Mutations of a minibinder against a DUF3630 domain-containing protein from Veronia

The surface covered by the binder consisted of a target helix bearing aromatic and polar side chains, a neighboring strand and loops, and the target's amino terminus. It combined a hydrophobic patch with several glutamates. The 79-residue minibinder met it mainly through two helices. All structures and binding outcomes were computed with a model, and none was measured.

Target sequence: MRIYLLAELTLLPYNPDSGRLILTTSALDFDSAESIATSFFDLIGATVKDSQQDADLLSWLLDFEGCPLMARAEHYSASLWLETMGDSGQEELLFLSQWLPSQMGIKIACF

Starting binder sequence: QSELNRLLIELFGIKSKNGIFRKIAMAVVRGGARNDEKLEEQIRLLEENIDEESEEEKEIIRRLIAVLKEILEENRRAQ

Co-folded model of the target and the binder:
């Protein structure tokens, strides 16, 4: 069954050294951030283990195929991103950066 | 981009019972190709689950099995 994103997301060039996989969309605001993020988690097959909001930053602890990842969204930058946690997640984010371009609703940023 | 990586991307997208193909893809991504015992396990899992898929998906899985077996042979020759 196909998973639909609630908004088209633009994937920024992935730098393996950064430990961050970043997506942007102008649709991300105060009201939409959680639903947009949740649709993205469903797309990649990650389950939410915990969530937290600190002022303008939303954070989720994810389980992606047994790998803990942190996801965050910030409406001021219209960004949603995945972060590695400690020394784990680097290979997973690299794989996701290569897999996501094949998914409907994901655009690739050109710089 | 290697043939292995392209096949892993395709495998990850195949819908499967209990997400077995996603698990196999991730096991190989996590360095399973560098460990002969783990590589043999993934080949076995692919072979056990191939018959439930469409002909198009079976072809992806057959090609992946062939590539993984090739890697296993190369690993054994390097010992």
């Amino acid at each position: 069954m196909r998973i639909y994103l609630l908004a088209e997301l633009t994937l920024l060039p992935y730098n393996p050294d950064s430990g961050r996989l970043i997506l942007t969309t102008s649709a991300l605001d105060f009201d939409s951030a959680e639903s947009i993020a949740t649709s993205f988690f469903d797309l990649i097959g990650a389950t939410v283990k915990d969530s937290q909001q600190d002022a303008d930053l939303l954070s989720w602890l994810l389980d992606f195929e047994g790998c803990p990842l942190m996801a965050r969204a910030e409406h001021y930058s219209a960004s949603l991103w995945l972060e590695t946690m400690g020394d784990s997640g680097q290979e997973e984010l690299l794989f996701l950066s290569q897999w996501l371009p094949s998914q409907m609703g994901i655009k690739i940023a050109c710089f | 981009q290697s043939e292995l990586n392209r096949l892993l991307i395709e495998l990850f997208g195949i819908k499967s019972k209990n997400g077995i193909f996603r698990k196999i893809a991730m096991a190989v991504v996590r360095g399973g190709a560098r460990n002969d015992e783990k590589l043999e396990e993934q080949i076995r899992l692919l072979e056990e689950n191939i018959d439930e898929e469409s002909e198009e998906e079976k072809e992806i899985i057959r090609r992946l099995i062939a590539v993984l077996k090739e890697i296993l042979e190369e690993n054994r020759r390097a010992q």

Each step was made from, and compared with, the best design so far, called the parent. All mutations were in the binder.

The first step was F12R+K15I. F12, in helix 1, had packed against target F64, F95 and W99, while loop residue K15 had rested on target M1 and hydrogen-bonded to its backbone. When the pair was introduced, predicted binding was greatly weakened. No reliable pose emerged. A charge among aromatic rings and the loss of the lysine's hydrogen bond were both plausible causes.

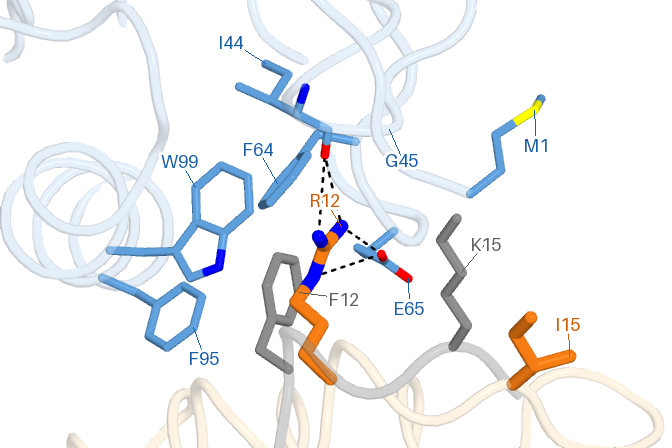
F12R+K15I near target M1, F64, F95 and W99, with old side chains in gray, new ones in orange and target residues in blue. These views use one predicted model apiece and draw its polar contacts as dashes; a bond that most other predictions lack is treated as absent in the text.

F12W placed a larger ring where phenylalanine had met the same three target aromatics. The prediction put it below the parent. W12 kept those contacts and reached target E65, but binder R22 and M26 lost their packing on E65, and R22 its salt bridge. The indole probably crowded its neighbors.

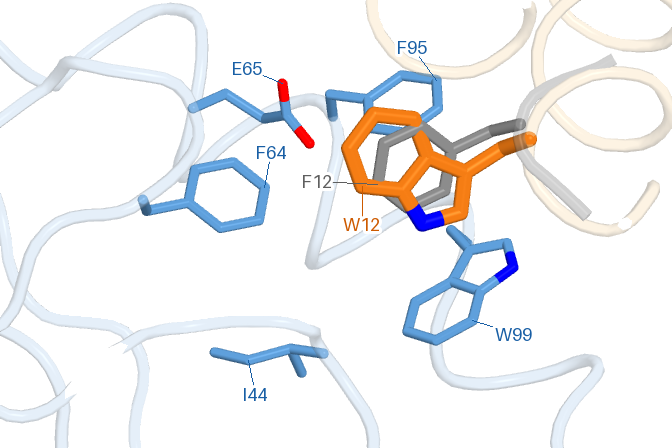
F12W beside target F64, E65, F95 and W99.

K23R+R30M altered helix 2. K23 had only grazed target E65, whereas R30 had hydrogen-bonded to the E65 backbone and formed a salt bridge with target E92. The variant was predicted to be strongly affinity-lowering. It could not be placed with confidence. Methionine can make neither of the arginine's polar interactions, a likely explanation, although R30M was not tested alone.

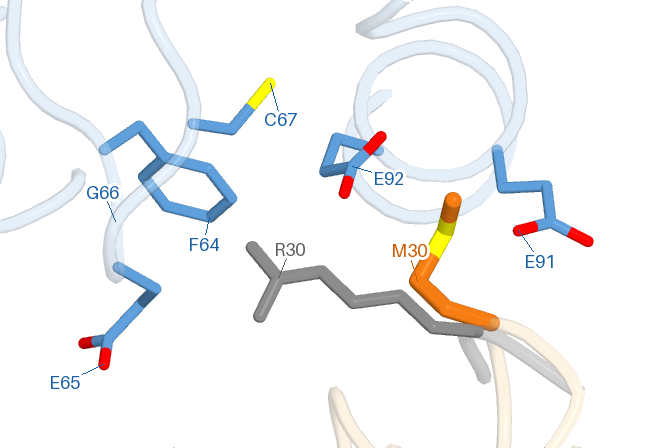
R30M laid onto the parent's pose, near target E65, E91 and E92.

In N5T+R22W, helix 1 residue N5 had hydrogen-bonded to target Q98. R22, in helix 2, had bonded to the backbone of target I44 and both packed and formed a salt bridge with E65. Following these mutations, computed binding was sharply reduced. The model gave no dependable complex. A bulky neutral ring may have suited the acidic site poorly, and the shorter threonine may have missed Q98.

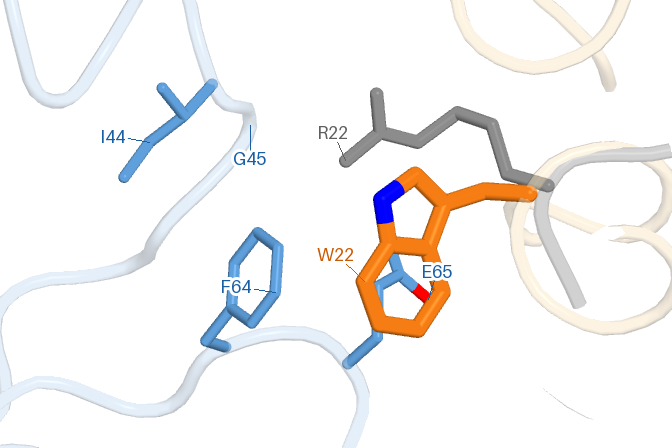
R22W near target I44, G45, F64 and E65.

F12L+K15E returned to the ring on the target's aromatic patch and the lysine on target M1. Here, modeled binding deteriorated severely. The pose was left uncertain. Leucine offers less flat surface than phenylalanine, and a glutamate side chain cannot donate the lysine's hydrogen bond, so either could have contributed.

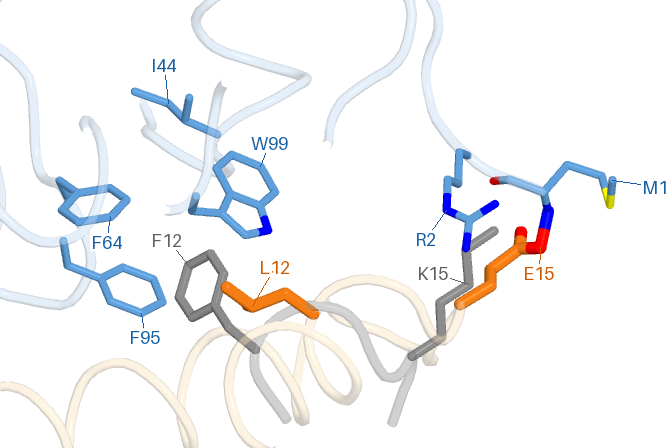
F12L+K15E near target M1, R2, F64, F95 and W99.

Q1Y+I9Y changed a terminal residue with no persistent target contact and a helix 1 residue packed on target F95, Q98 and W99. When the pair was modeled, the complex was destabilized. Y1 stayed free. Y9 retained the packing and added hydrogen bonds to Q98 and W99, while binder K15 reached target I3. However, the N5 bond to Q98 and the R22 salt bridge disappeared, suggesting that the added bulk cost more than it supplied.

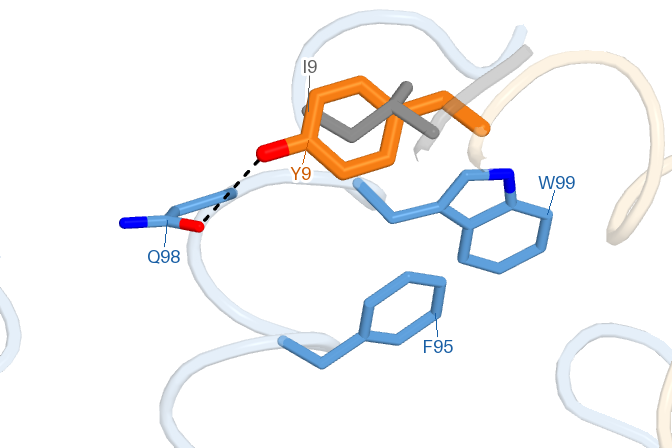
I9Y against target F95, Q98 and W99.

R30F replaced, on its own, the arginine that had engaged the target's E65 backbone and E92 carboxylate. Its introduction greatly weakened predicted binding. No trustworthy pose remained. Together with the earlier methionine variant, this suggested that the acidic site needed a positive charge or hydrogen-bond donor, which hydrophobic bulk could not replace.

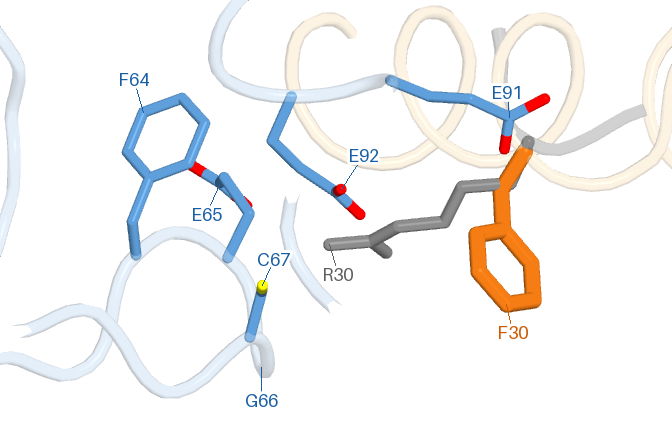
R30F laid onto the parent's pose, near target E65, C67 and E92.

F12Y+R22Q added a hydroxyl to the ring on target F64, F95 and W99 and neutralized the residue linking target I44 and E65. The model placed this variant below the parent. Y12 kept its packing and bonded to the I44 backbone, and binder R30 gained packing on E65, but Q22 only brushed E65. The new hydrogen bond apparently did not compensate, though the cost could not be assigned to either mutation.

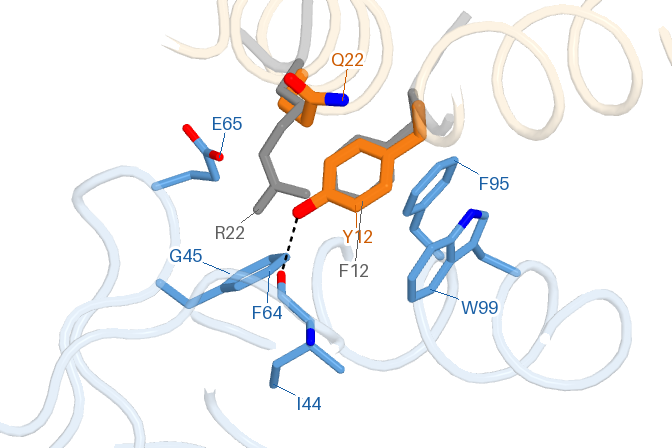
F12Y+R22Q near target I44, F64, E65, F95 and W99.

K23Q removed the charge from a lysine in marginal contact with target E65. It was predicted to be affinity-preserving and was not carried forward. Q23 made no stable contact, and the binder adopted a different pose. The lysine seemed dispensable, although the change of pose limited that inference.

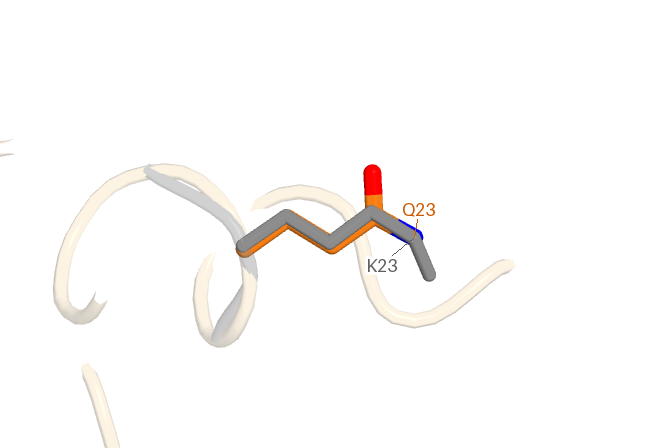
K23Q with the old binder laid onto the new pose and no target residue close enough to draw.

F12L+R22E replaced the ring on the aromatic patch and reversed the charge paired with target E65. Following these mutations, expected binding fell steeply. No convincing arrangement was found. Repulsion between E22 and E65 was plausible, but F12L had now appeared in two such variants and might have sufficed.

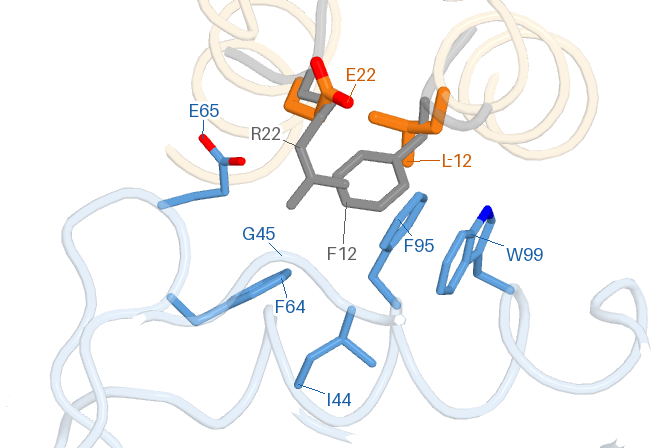
F12L+R22E laid onto the parent's pose, near target I44, F64, E65, F95 and W99.

N5S+E53Q shortened the residue bonded to target Q98 and neutralized a loop glutamate with no lasting target contact. In the prediction, binding deteriorated. The pose changed, with S5 packing on target W99 and hydrogen-bonding to W99 and Q103, while Q53 remained uninvolved. These contacts did not by themselves explain the decline.

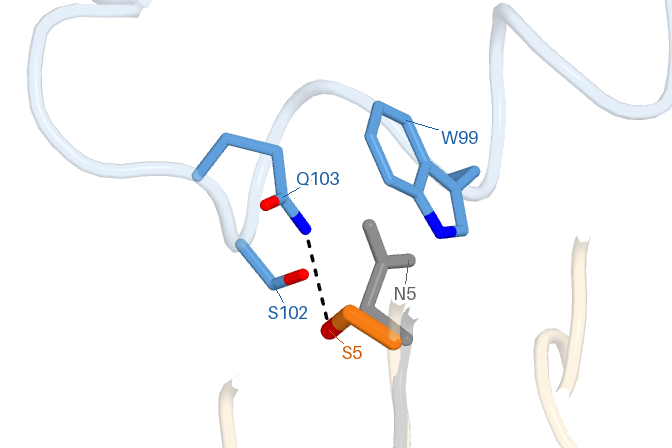
N5S with the old binder laid onto the new pose, near target W99, S102 and Q103.

V29F enlarged a helix 2 residue that had packed on target E91 and F95. When it was modeled, the complex was stabilized, and this variant became the parent. F29 kept both contacts and also reached target L94, although binder R22 lost its packing on E65. The ring probably covered hydrophobic surface beyond the reach of valine.

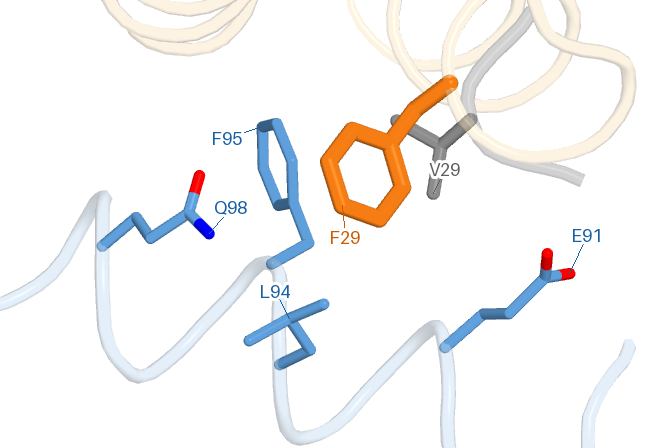
V29F against target E91, L94, F95 and Q98.

R22Q was then made alone, in a parent whose R22 only skimmed target E65. Its introduction left predicted binding essentially unchanged, and the parent was retained. Q22 touched E65 just as lightly. With the arginine already largely disengaged in this background, there was presumably little to lose.

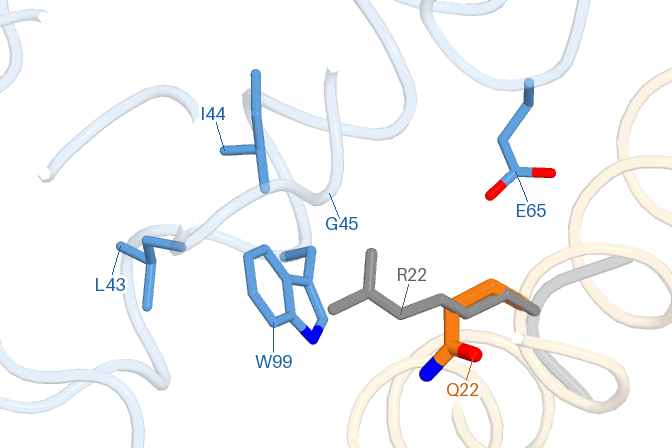
R22Q near target I44, E65 and W99.

F12Y+F29M altered the ring on target F64, F95 and W99 and the ring on target E91, L94 and F95. The prediction put it far below the parent. Y12 again kept its packing and bonded to the I44 backbone, but M29 lay on E91 and E92, away from L94 and F95. Binder R22 gained contact with W99, and M26 lost contact with E92. Uncovering hydrophobic surface was a likely cause, though the tyrosine may have contributed.

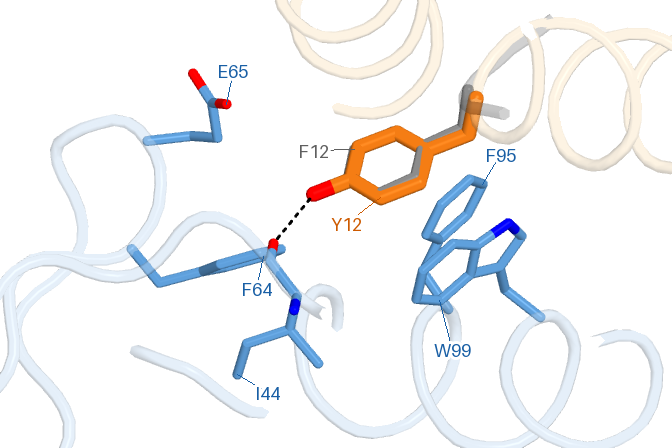
F12Y near target I44, F64, F95 and W99.

Q1M+G13N changed the uninvolved terminal glutamine and a helix 1 glycine that had scarcely reached target W99. The variant was predicted to be affinity-enhancing and became the parent. Binder M1 packed on target Q98, N13 hydrogen-bonded to target W99 and Q103, and R22 regained its packing on E65. Both new side chains extended the interface, and replacing glycine may have steadied the helix, but their contributions were not separated.

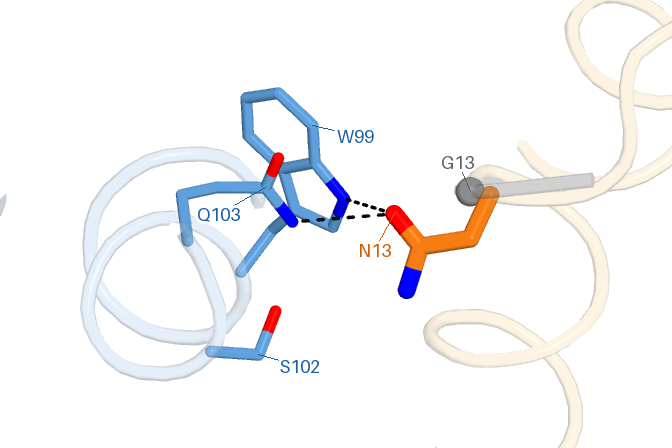
G13N near target W99, S102 and Q103.

G32Q added a side chain at a loop position without consistent target contact. Following this mutation, computed binding was about the same, and the parent was kept. Q32 also stayed clear of the target, which probably accounted for the lack of effect.

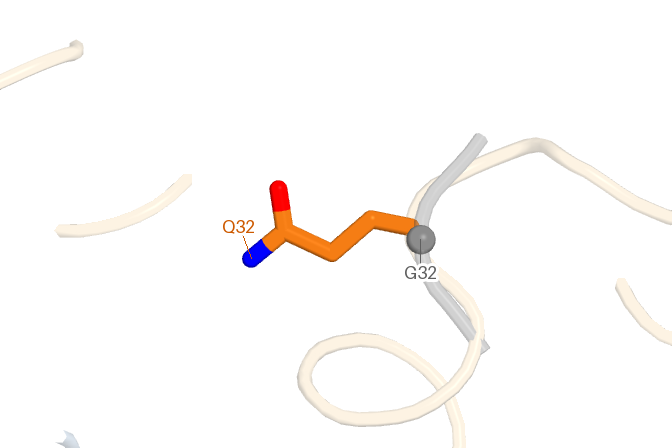
G32Q, with no target residue close enough to draw.

The best design overall was Q1M+G13N+V29F. Its predicted binding was far better than that of the starting binder, and its interface was modeled with confidence.

Final binder sequence: MSELNRLLIELFNIKSKNGIFRKIAMAVFRGGARNDEKLEEQIRLLEENIDEESEEEKEIIRRLIAVLKEILEENRRAQ

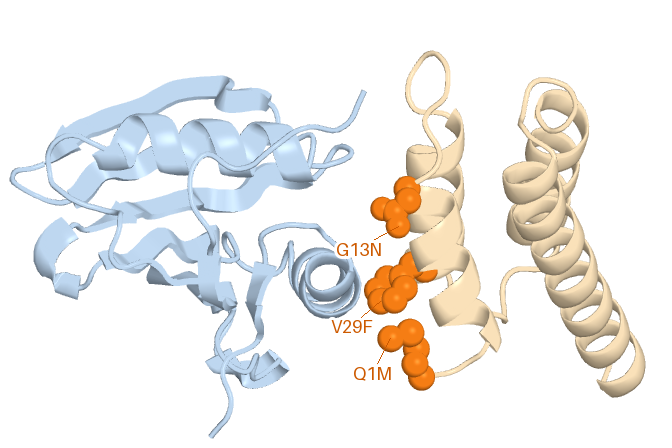
The final complex, with the target in pale blue, the binder in pale orange and side chains differing from the start as orange spheres.

The predictions favored a hydrophobic center over target F64, L94, F95 and W99, supplied by binder I9, F12, M26 and F29. Phenylalanine was preferred to tryptophan at position 12 and to valine at position 29. Around this center, they favored polar partners: R30 for target E92 and the E65 backbone, N13 for target W99 and Q103, and K15 for the target's amino terminus, the last two changed only alongside other mutations. R22 linked target I44 and E65 in the final model, although glutamine was tolerated in one background, and binder M1 covered target Q98.

The clearest changes to avoid were hydrophobic residues at position 30 and extra bulk at position 12. Every other variant replacing F12 also fared worse, as did those with tyrosine at 9, tryptophan or glutamate at 22, methionine at 29 or a shorter residue at 5, but all of these were paired mutations. Added contacts alone did not ensure better predicted binding; the favored mutations extended coverage while keeping the aromatic center and R30 in place.